# Substitutions in a minibinder against a Ligilactobacillus protein

The target was the plasmid pRiA4b Orf3-like domain-containing protein from Ligilactobacillus.

Target sequence: MAKEKVYRFRADLKGAKPPVWRRFEVSGEQTLKQLAAQLMAIFEMEGKHMYSLTELVGDQFRREYRQRQKADPSLPELGPFDERIKNIGYDLGVDDPEDTLHWSQNLVKPGTTKLSETFAQVGSKFRFEYDFTADWEVSLKVEKVAKIEVDHEDLPRVLKGKGAGILEGLGDLEGLLDFDDDLDEDEFDLEAANVMIKEAGGF

Starting binder: GLTPEEIAEELRRVGLATADAYVERTGDPDAEARIVKQFLDLAGLRGATASREEAIELVVERLTDSEKLEVIAEMRRFIESR

Here is the predicted structure of the unmutated complex.
């Protein structure tokens, strides 16, 4: 049994009121494609729509540069095509790679990239977008990175959360089921989330 | 050399052709919304709402001539690929 690099994420569904969020842990040996599947699972997205996962390294550089500009106003403005403000988009197999537009604002890396091979560290941020018509966005922040001895079967795991996800699959069932009016669709179910995240990433 | 107005007009023309090609090749209901969002992001207006024509015009308004030519080259590469 070897120590494994474990990443703890805080994931927030952007714009949700009241707040909808998850705190979960994953192995650094998993891929970004697996991370996307886990996010869809814990926010109850069926994968029926286009989606993307972006590592926000360029956004972080831009924020740090703006602070440097406050201290030194002679620093030049960043152009839209500056290499340092490019984020990294992960190819998740949603688009045909040959037909994907690669604007100068993102670098592209394979979705098979392992999480441990990214620039992610405590404070790093990712953006997950799902259903570009409905425009769902999940903001991710790395809260902790640690090498620990862990059983492979314990990861991925959900530690805590709040609020119902988008309930894409449940919405399809409402017309077919005789449901109880007392059902609280706003409530987060930790056990169910752990079943779903392990099914997305454990198999 | 193209004039600035000729570069802008070419961006509009190729931008619309790019949107058509993207939607056709992707074949997904979300493709229109995604290509519009990509144009808005290119213009620095991530989060705005626009038609494809409005988003392309924002790209024309916000990019320099040199940046426009770079985008046109990528659009042509995309249209010409299979």
């Amino acid at each position: 049994m070897a120590k494994e690099k474990v990443y703890r994420f805080r994931a927030d569904l952007k714009g949700a009121k009241p707040p909808v969020w998850r705190r979960f842990e994953v192995s650094g040996e998993q891929t970004l494609k697996q991370l996307a599947a886990q996010l869809m699972a814990i926010f109850e997205m069926e994968g029926k729509h286009m989606y993307s996962l972006t590592e926000l390294v360029g956004d972080q550089f831009r924020r740090e540069y703006r602070q440097r500009q406050k201290a030194d106003p002679s620093l030049p403005e960043l152009g839209p095509f500056d290499e340092r403000i490019k984020n990294i988009g992960y190819d998740l197999g949603v688009d045909d790679p040959e037909d994907t537009l690669h604007w100068s604002q993102n670098l592209v890396k394979p979705g098979t990239t392992k999480l441990s091979e990214t620039f992610a560290q405590v404070g790093s941020k990712f953006r997950f977008e799902y259903d570009f018509t409905a425009d769902w966005e999940v903001s991710l922040k790395v809260e902790k990175v640690a090498k620990i001895e862990v059983d492979h079967e314990d990861l991925p795991r959900v530690l805590k959360g709040k609020g119902a996800g988008i309930l894409e699959g449940l919405g399809d069932l409402e017309g077919l089921l005789d449901f109880d009016d007392d059902l609280d669709e706003d409530e987060f179910d930790l056990e169910a989330a752990n079943v779903m995240i392990k099914e997305a990433g454990g198999f | 050399g193209l004039t600035p107005e000729e570069i802008a007009e070419e961006l509009r023309r190729v931008g619309l052709a790019t949107a058509d090609a993207y939607v056709e090749r992707t074949g997904d209901p979300d493709a229109e919304a995604r290509i519009v969002k990509q144009f808005l992001d290119l213009a620095g207006l991530r989060g705005a709402t626009a038609s494809r024509e409005e988003a392309i015009e924002l790209v024309v308004e916000r990019l320099t001539d040199s940046e426009k030519l770079e985008v046109i080259a990528e659009m042509r590469r995309f249209i010409e690929s299979r």

All structures and binding outcomes here were predicted, and none was measured.

## Ile26, Glu30, Thr51 and Phe71

The first mutant had isoleucine in place of Thr26, glutamate in place of Asp30, threonine in place of Ser51 and phenylalanine in place of Val71. On the target, Thr26 (helix 1) had touched Met50; Asp30 (helix 2), His49, Met50 and Thr133; and Val71 (helix 4), Phe81 and Trp103. Loop residue Ser51 had no lasting partner.

The predicted effect was positive, making this the running best. Ile26 and Phe71 kept those partners, while Glu30, probably through its extra length, exchanged target Thr133 for Asp131 and the Phe132 backbone. No single substitution could be credited.

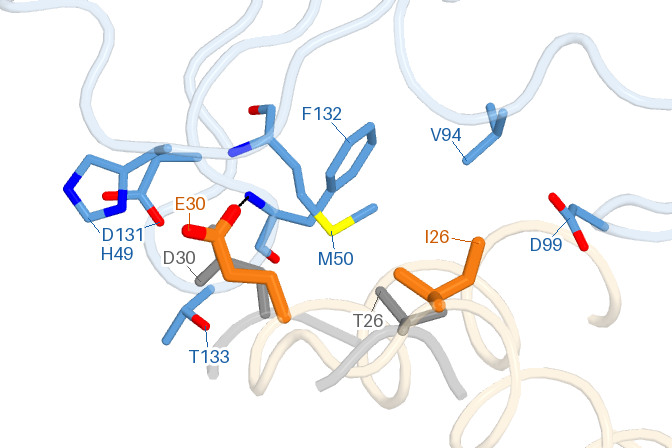
Glu30 and Ile26 near target His49, Met50 and Phe132, with old side chains gray, new ones orange and target residues blue. These views use one predicted model apiece and draw its polar contacts as dashes; the text follows the consensus of the predictions, so the two can differ.

## Glu18, Met67 and Trp70

Next came glutamate in place of Thr18 in helix 1, with methionine in place of Glu67 and tryptophan in place of Glu70 in helix 4. The originals had touched target Trp103, Pro80 and Phe81, respectively.

The predicted effect was strongly negative. No reliable pose emerged, so crowding or a poorly placed charge remained conjecture.

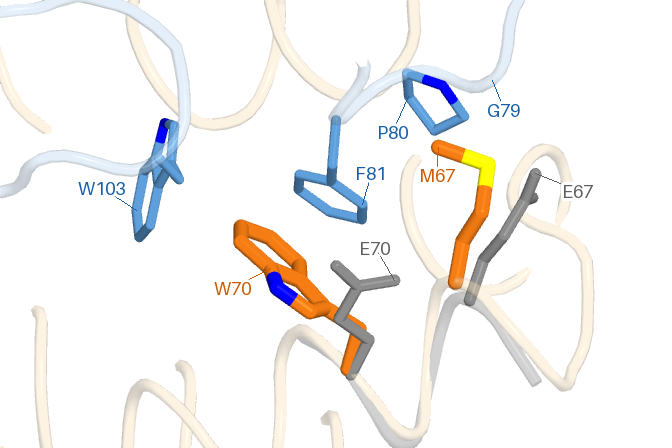
Trp70 and Met67 overlaid on the earlier pose, near target Pro80 and Phe81.

## Leu28, Val37 and Asp46

This mutant carried leucine in place of Asp28, valine in place of Lys37 and aspartate in place of Arg46. Loop residue Asp28 had touched target Met50. Lys37 (helix 2) and Arg46 (a loop) had formed salt bridges with target Glu129, and Lys37 another with Asp135.

A large negative effect was predicted. The binder could not be placed confidently, plausibly because two positive charges facing an acidic patch were gone.

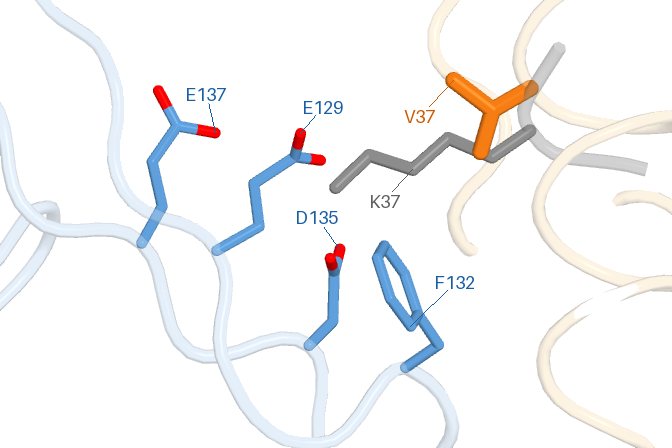
Val37 overlaid on the earlier pose, near target Glu129 and Asp135.

## Asn46 and Trp67

Asparagine in place of Arg46 accompanied tryptophan in place of Glu67. The arginine had engaged target Arg127 and Glu129, and the glutamate target Pro80.

The predicted effect was sharply negative. Trp67 lay against target Gly79 and Pro80, but Asn46 found no stable partner, suggesting that added packing could not replace the salt bridge.

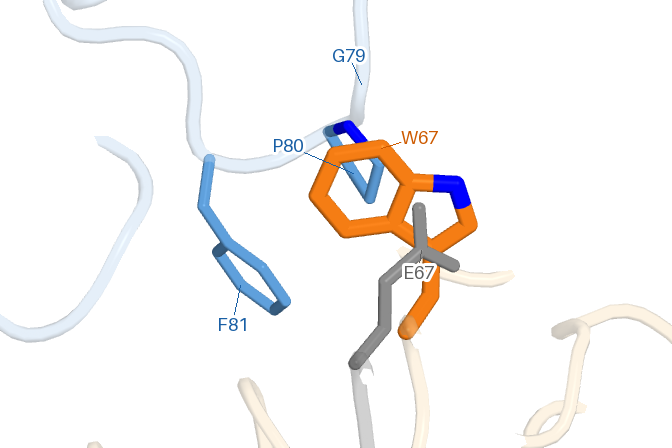
Trp67 beside target Gly79, Pro80 and Phe81.

## Ile39 and Gln70

Isoleucine in place of Phe39 (helix 2) and glutamine in place of Glu70 changed residues resting on target Trp103 and Phe81, respectively.

Their predicted effect was negative. Gln70 kept its contact but Ile39 did not, perhaps lacking the aromatic ring's reach.

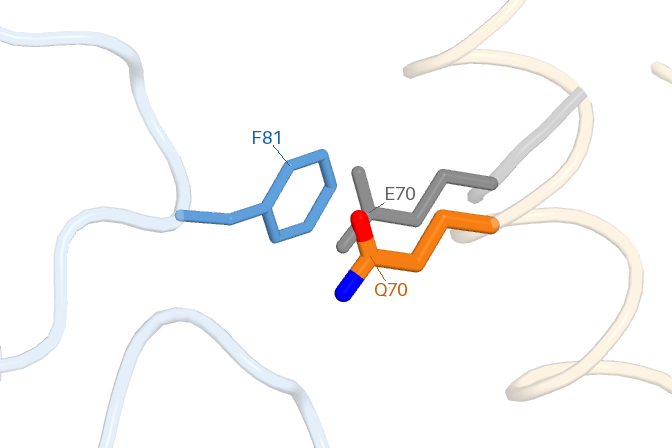
Gln70 beside target Phe81.

## Phe11, Leu38 and Ala81

The substitutions were phenylalanine in place of Leu11, leucine in place of Gln38 and alanine in place of Ser81. Leu11 (helix 1) had no regular contact, Gln38 (helix 2) had met target Leu101 and Trp103, and Ser81 (helix 4) had grazed target Glu98.

A negative effect was predicted. Leu38 made a backbone hydrogen bond to target Trp103 but left Leu101. The binder's Ile35 and Leu42 also lost contacts, suggesting looser packing along helix 2.

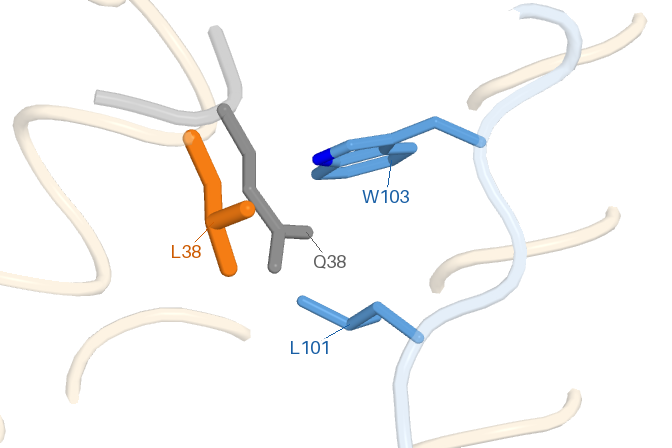
Leu38 with target Leu101 and Trp103.

## Phe31 and Arg70

Phenylalanine in place of Ala31 (helix 2) came with arginine in place of Glu70. The alanine had only brushed target Met50, and the glutamate had rested on target Phe81.

The predicted effect proved strongly negative. Arg70 kept its partner. Phe31 reached Met50, but the binder's Ile26 and Asp28 lost it, as though displaced by the ring.

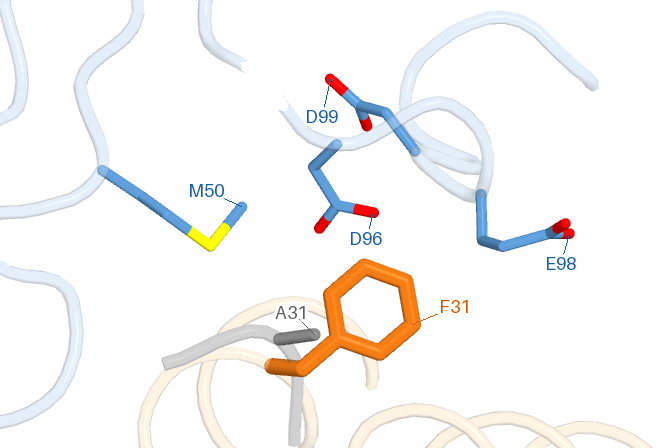
Phe31 near target Met50 and Asp99.

## Asp30 and Asn63

This mutant had aspartate in place of Glu30 and asparagine in place of Leu63. Glu30 had hydrogen-bonded to target His49 and the Met50 and Phe132 backbones, while loop residue Leu63 had touched target Pro80.

Together they had a large negative predicted effect. Asp30 traded the Phe132 bond for target Thr133, Asn63 disengaged, and helix 4 lost packing on target Trp103. Either the shorter acid or the polar loop residue could have been responsible.

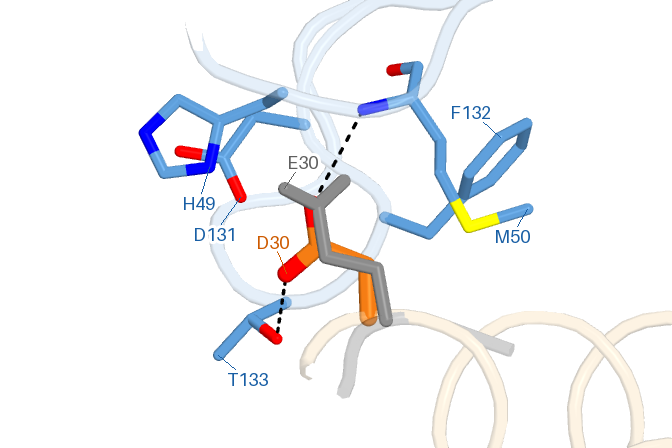
Asp30 among target His49, Met50, Phe132 and Thr133.

## Leu31, Arg37 and Tyr39

Helix 2 received leucine in place of Ala31, arginine in place of Lys37 and tyrosine in place of Phe39. Their respective target partners had been Met50 (marginally), the Glu129 and Asp135 pair, and Trp103.

The predicted effect was heavily negative, although all those partners remained. Leu31 packed against Met50 while the binder's Ile26 lost it, again suggesting crowding at position 31. Binder Leu63 and Phe71 also lost contacts.

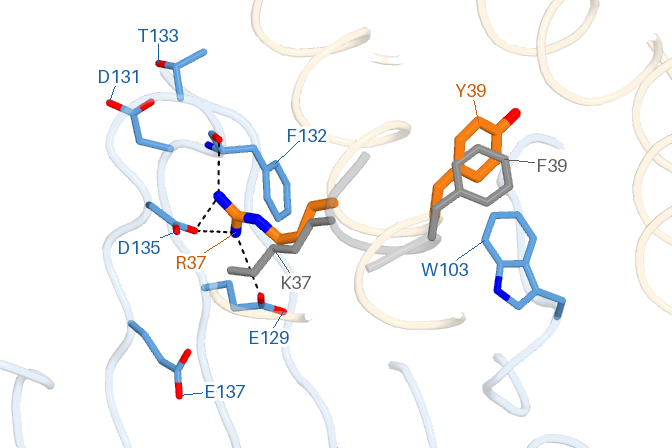
Arg37 and Tyr39 with target Glu129, Asp135 and Trp103.

## Asn34, Glu46 and Phe70

Asparagine in place of Arg34 (helix 2) joined glutamate in place of Arg46 and phenylalanine in place of Glu70. The arginines had paired with target Asp91 and Glu129, respectively, and Glu70 had touched target Phe81.

A strongly negative effect was predicted, with no dependable pose. Removing two salt-bridging arginines was a plausible cause.

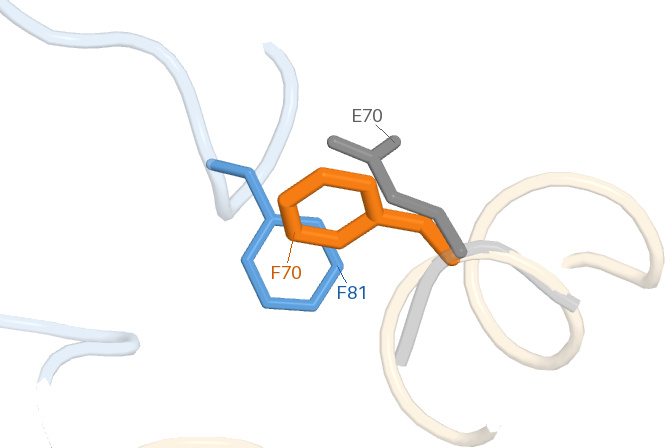
Phe70 overlaid on the earlier pose, beside target Phe81.

## Arg49, Asp67 and Gln70

This mutant combined arginine in place of Thr49, aspartate in place of Glu67 and glutamine in place of Glu70. Loop residue Thr49 had lacked a consistent partner, while the glutamates had touched target Pro80 and Phe81.

The predicted effect was positive, and all three entered the running best. Asp67 and Gln70 kept those contacts, and Arg49 merely skimmed target Thr133 and Ala134. The contacts did not explain the gain, though reduced negative charge may have suited this acidic target.

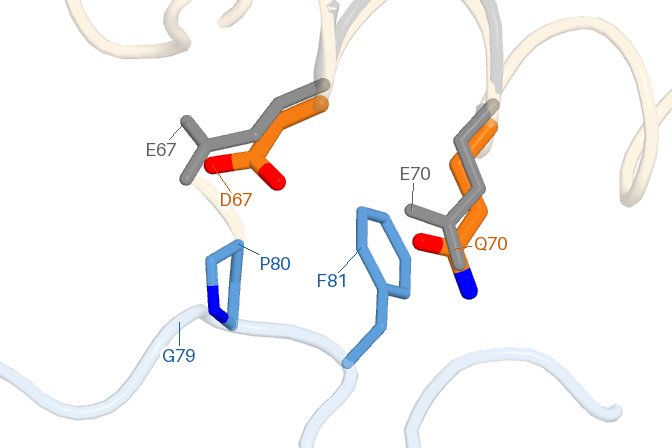
Asp67 and Gln70 beside target Pro80 and Phe81.

## Asp30, Ile34 and Glu67

Next were aspartate in place of Glu30, isoleucine in place of Arg34 and glutamate in place of Asp67. On the target, Glu30 had bonded to His49, Met50 and Phe132, Arg34 had engaged Asp91 and Phe132, and Asp67 had touched Pro80.

The predicted effect was markedly negative. All three positions still packed against the target, but the Asp91 salt bridge and the His49 and Phe132 hydrogen bonds vanished. Nonpolar contact apparently could not compensate.

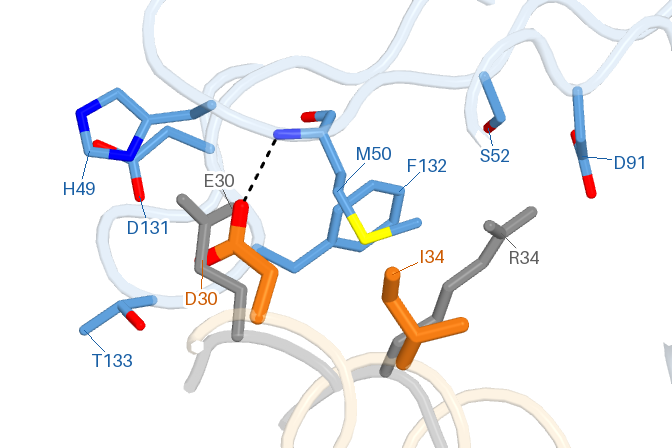
Asp30 and Ile34 near target His49, Met50, Asp91 and Phe132.

## Val11 and His28

Valine in place of Leu11 was paired with histidine in place of Asp28. Only the aspartate had held a steady contact, with target Met50.

With a positive predicted effect, this became the running best. His28 stayed on Met50, and Val11 remained unengaged. The binder's Gln38, Leu42 and Leu63 gained contacts with target Ser104, Trp103 and Pro80, respectively. Subtle repacking or the removal of another acid may have helped.

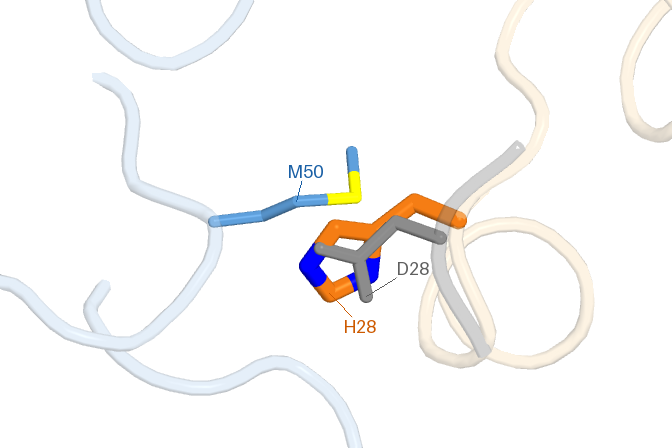
His28 beside target Met50.

## Leu30 and Tyr33

Helix 2 took leucine in place of Glu30 and tyrosine in place of Ala33. The glutamate had hydrogen-bonded to target His49, Met50 and Phe132, and the alanine had lain against Phe132.

The predicted effect was large and negative. Tyr33 bonded to target Glu129, but the hydrogen bonds at position 30 disappeared, and the binder's Ile26, Arg34 and Ile35 lost packing. Lost polarity, added bulk or both were likely causes.

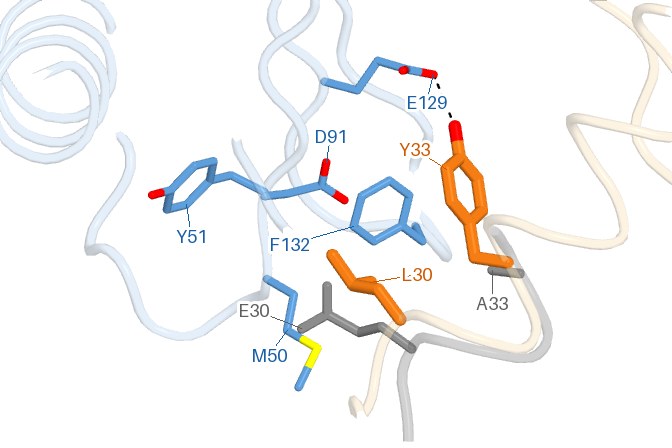
Leu30 and Tyr33 near target Met50, Glu129 and Phe132, with the old binder overlaid on the new pose.

## Phe28 and Trp46

The loops received phenylalanine in place of His28 and tryptophan in place of Arg46. His28 had touched target Met50, while Arg46 had bridged target Glu129 and Glu137 despite nearby Lys14 and Arg127.

The predicted effect was negative. Phe28 retained Met50, and Trp46 lay on Arg127 and Glu129, packing that perhaps only partly offset the missing salt bridges.

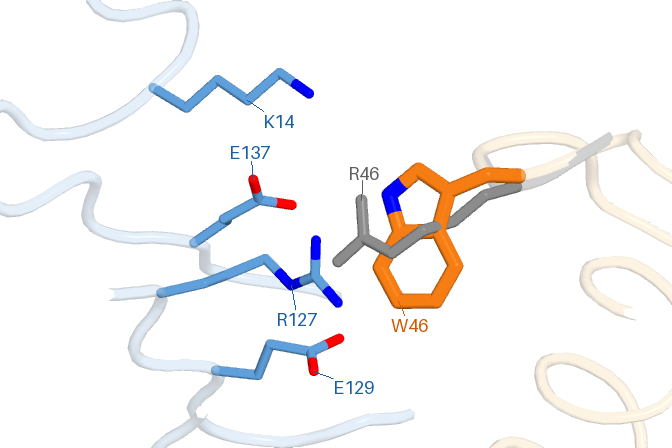
Trp46 among target Lys14, Arg127, Glu129 and Glu137.

## Val33 and Glu37

Valine in place of Ala33 came with glutamate in place of Lys37. The alanine had touched target Phe132, and the lysine had paired with target Glu129 and Asp135.

A sharply negative effect was predicted. Val33 kept its contact, but Glu37 faced two like charges, probably turning attraction into repulsion.

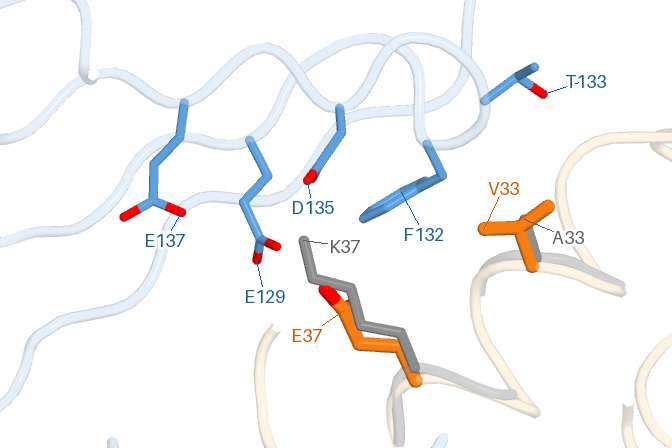
Glu37 and Val33 near target Glu129, Phe132 and Asp135.

## The overall best design

The best design carried Val11, Ile26, His28, Glu30, Arg49, Thr51, Asp67, Gln70 and Phe71. Relative to the start, their combined predicted effect was strongly positive.

Final binder: GLTPEEIAEEVRRVGLATADAYVERIGHPEAEARIVKQFLDLAGLRGARATREEAIELVVERLTDSDKLQFIAEMRRFIESR

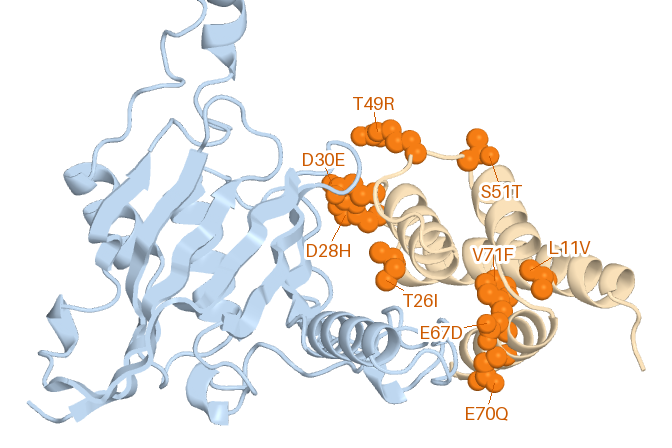
The final complex, with the target pale blue, the binder pale orange and substituted side chains as orange spheres.

## What the target wanted

The predictions favored positive side chains facing the target's acids: Arg34 for Asp91, Lys37 for Glu129 and Asp135, and Arg46 for Glu129 and Glu137. At binder position 30 they favored glutamate, long enough to hydrogen-bond to both target His49 and the Phe132 backbone.

Packing supplied most of the remaining modelled interface. The binder's hydrophobic Ile35, Leu42, Phe71, Met75 and Phe78 covered target Phe81, Leu101 and Trp103, while Ile26 and His28 met target Met50, and Leu63 met target Pro80. Uncharged polar residues appeared to suit positions 28 and 70.

Because substitutions always came in groups, these preferences remained inferences. Within that limit, the predictions argued against enlarging binder Ala31 or Ala33, replacing Phe39, shortening Glu30 or making it nonpolar, and removing or reversing the positive charges at positions 34, 37 and 46.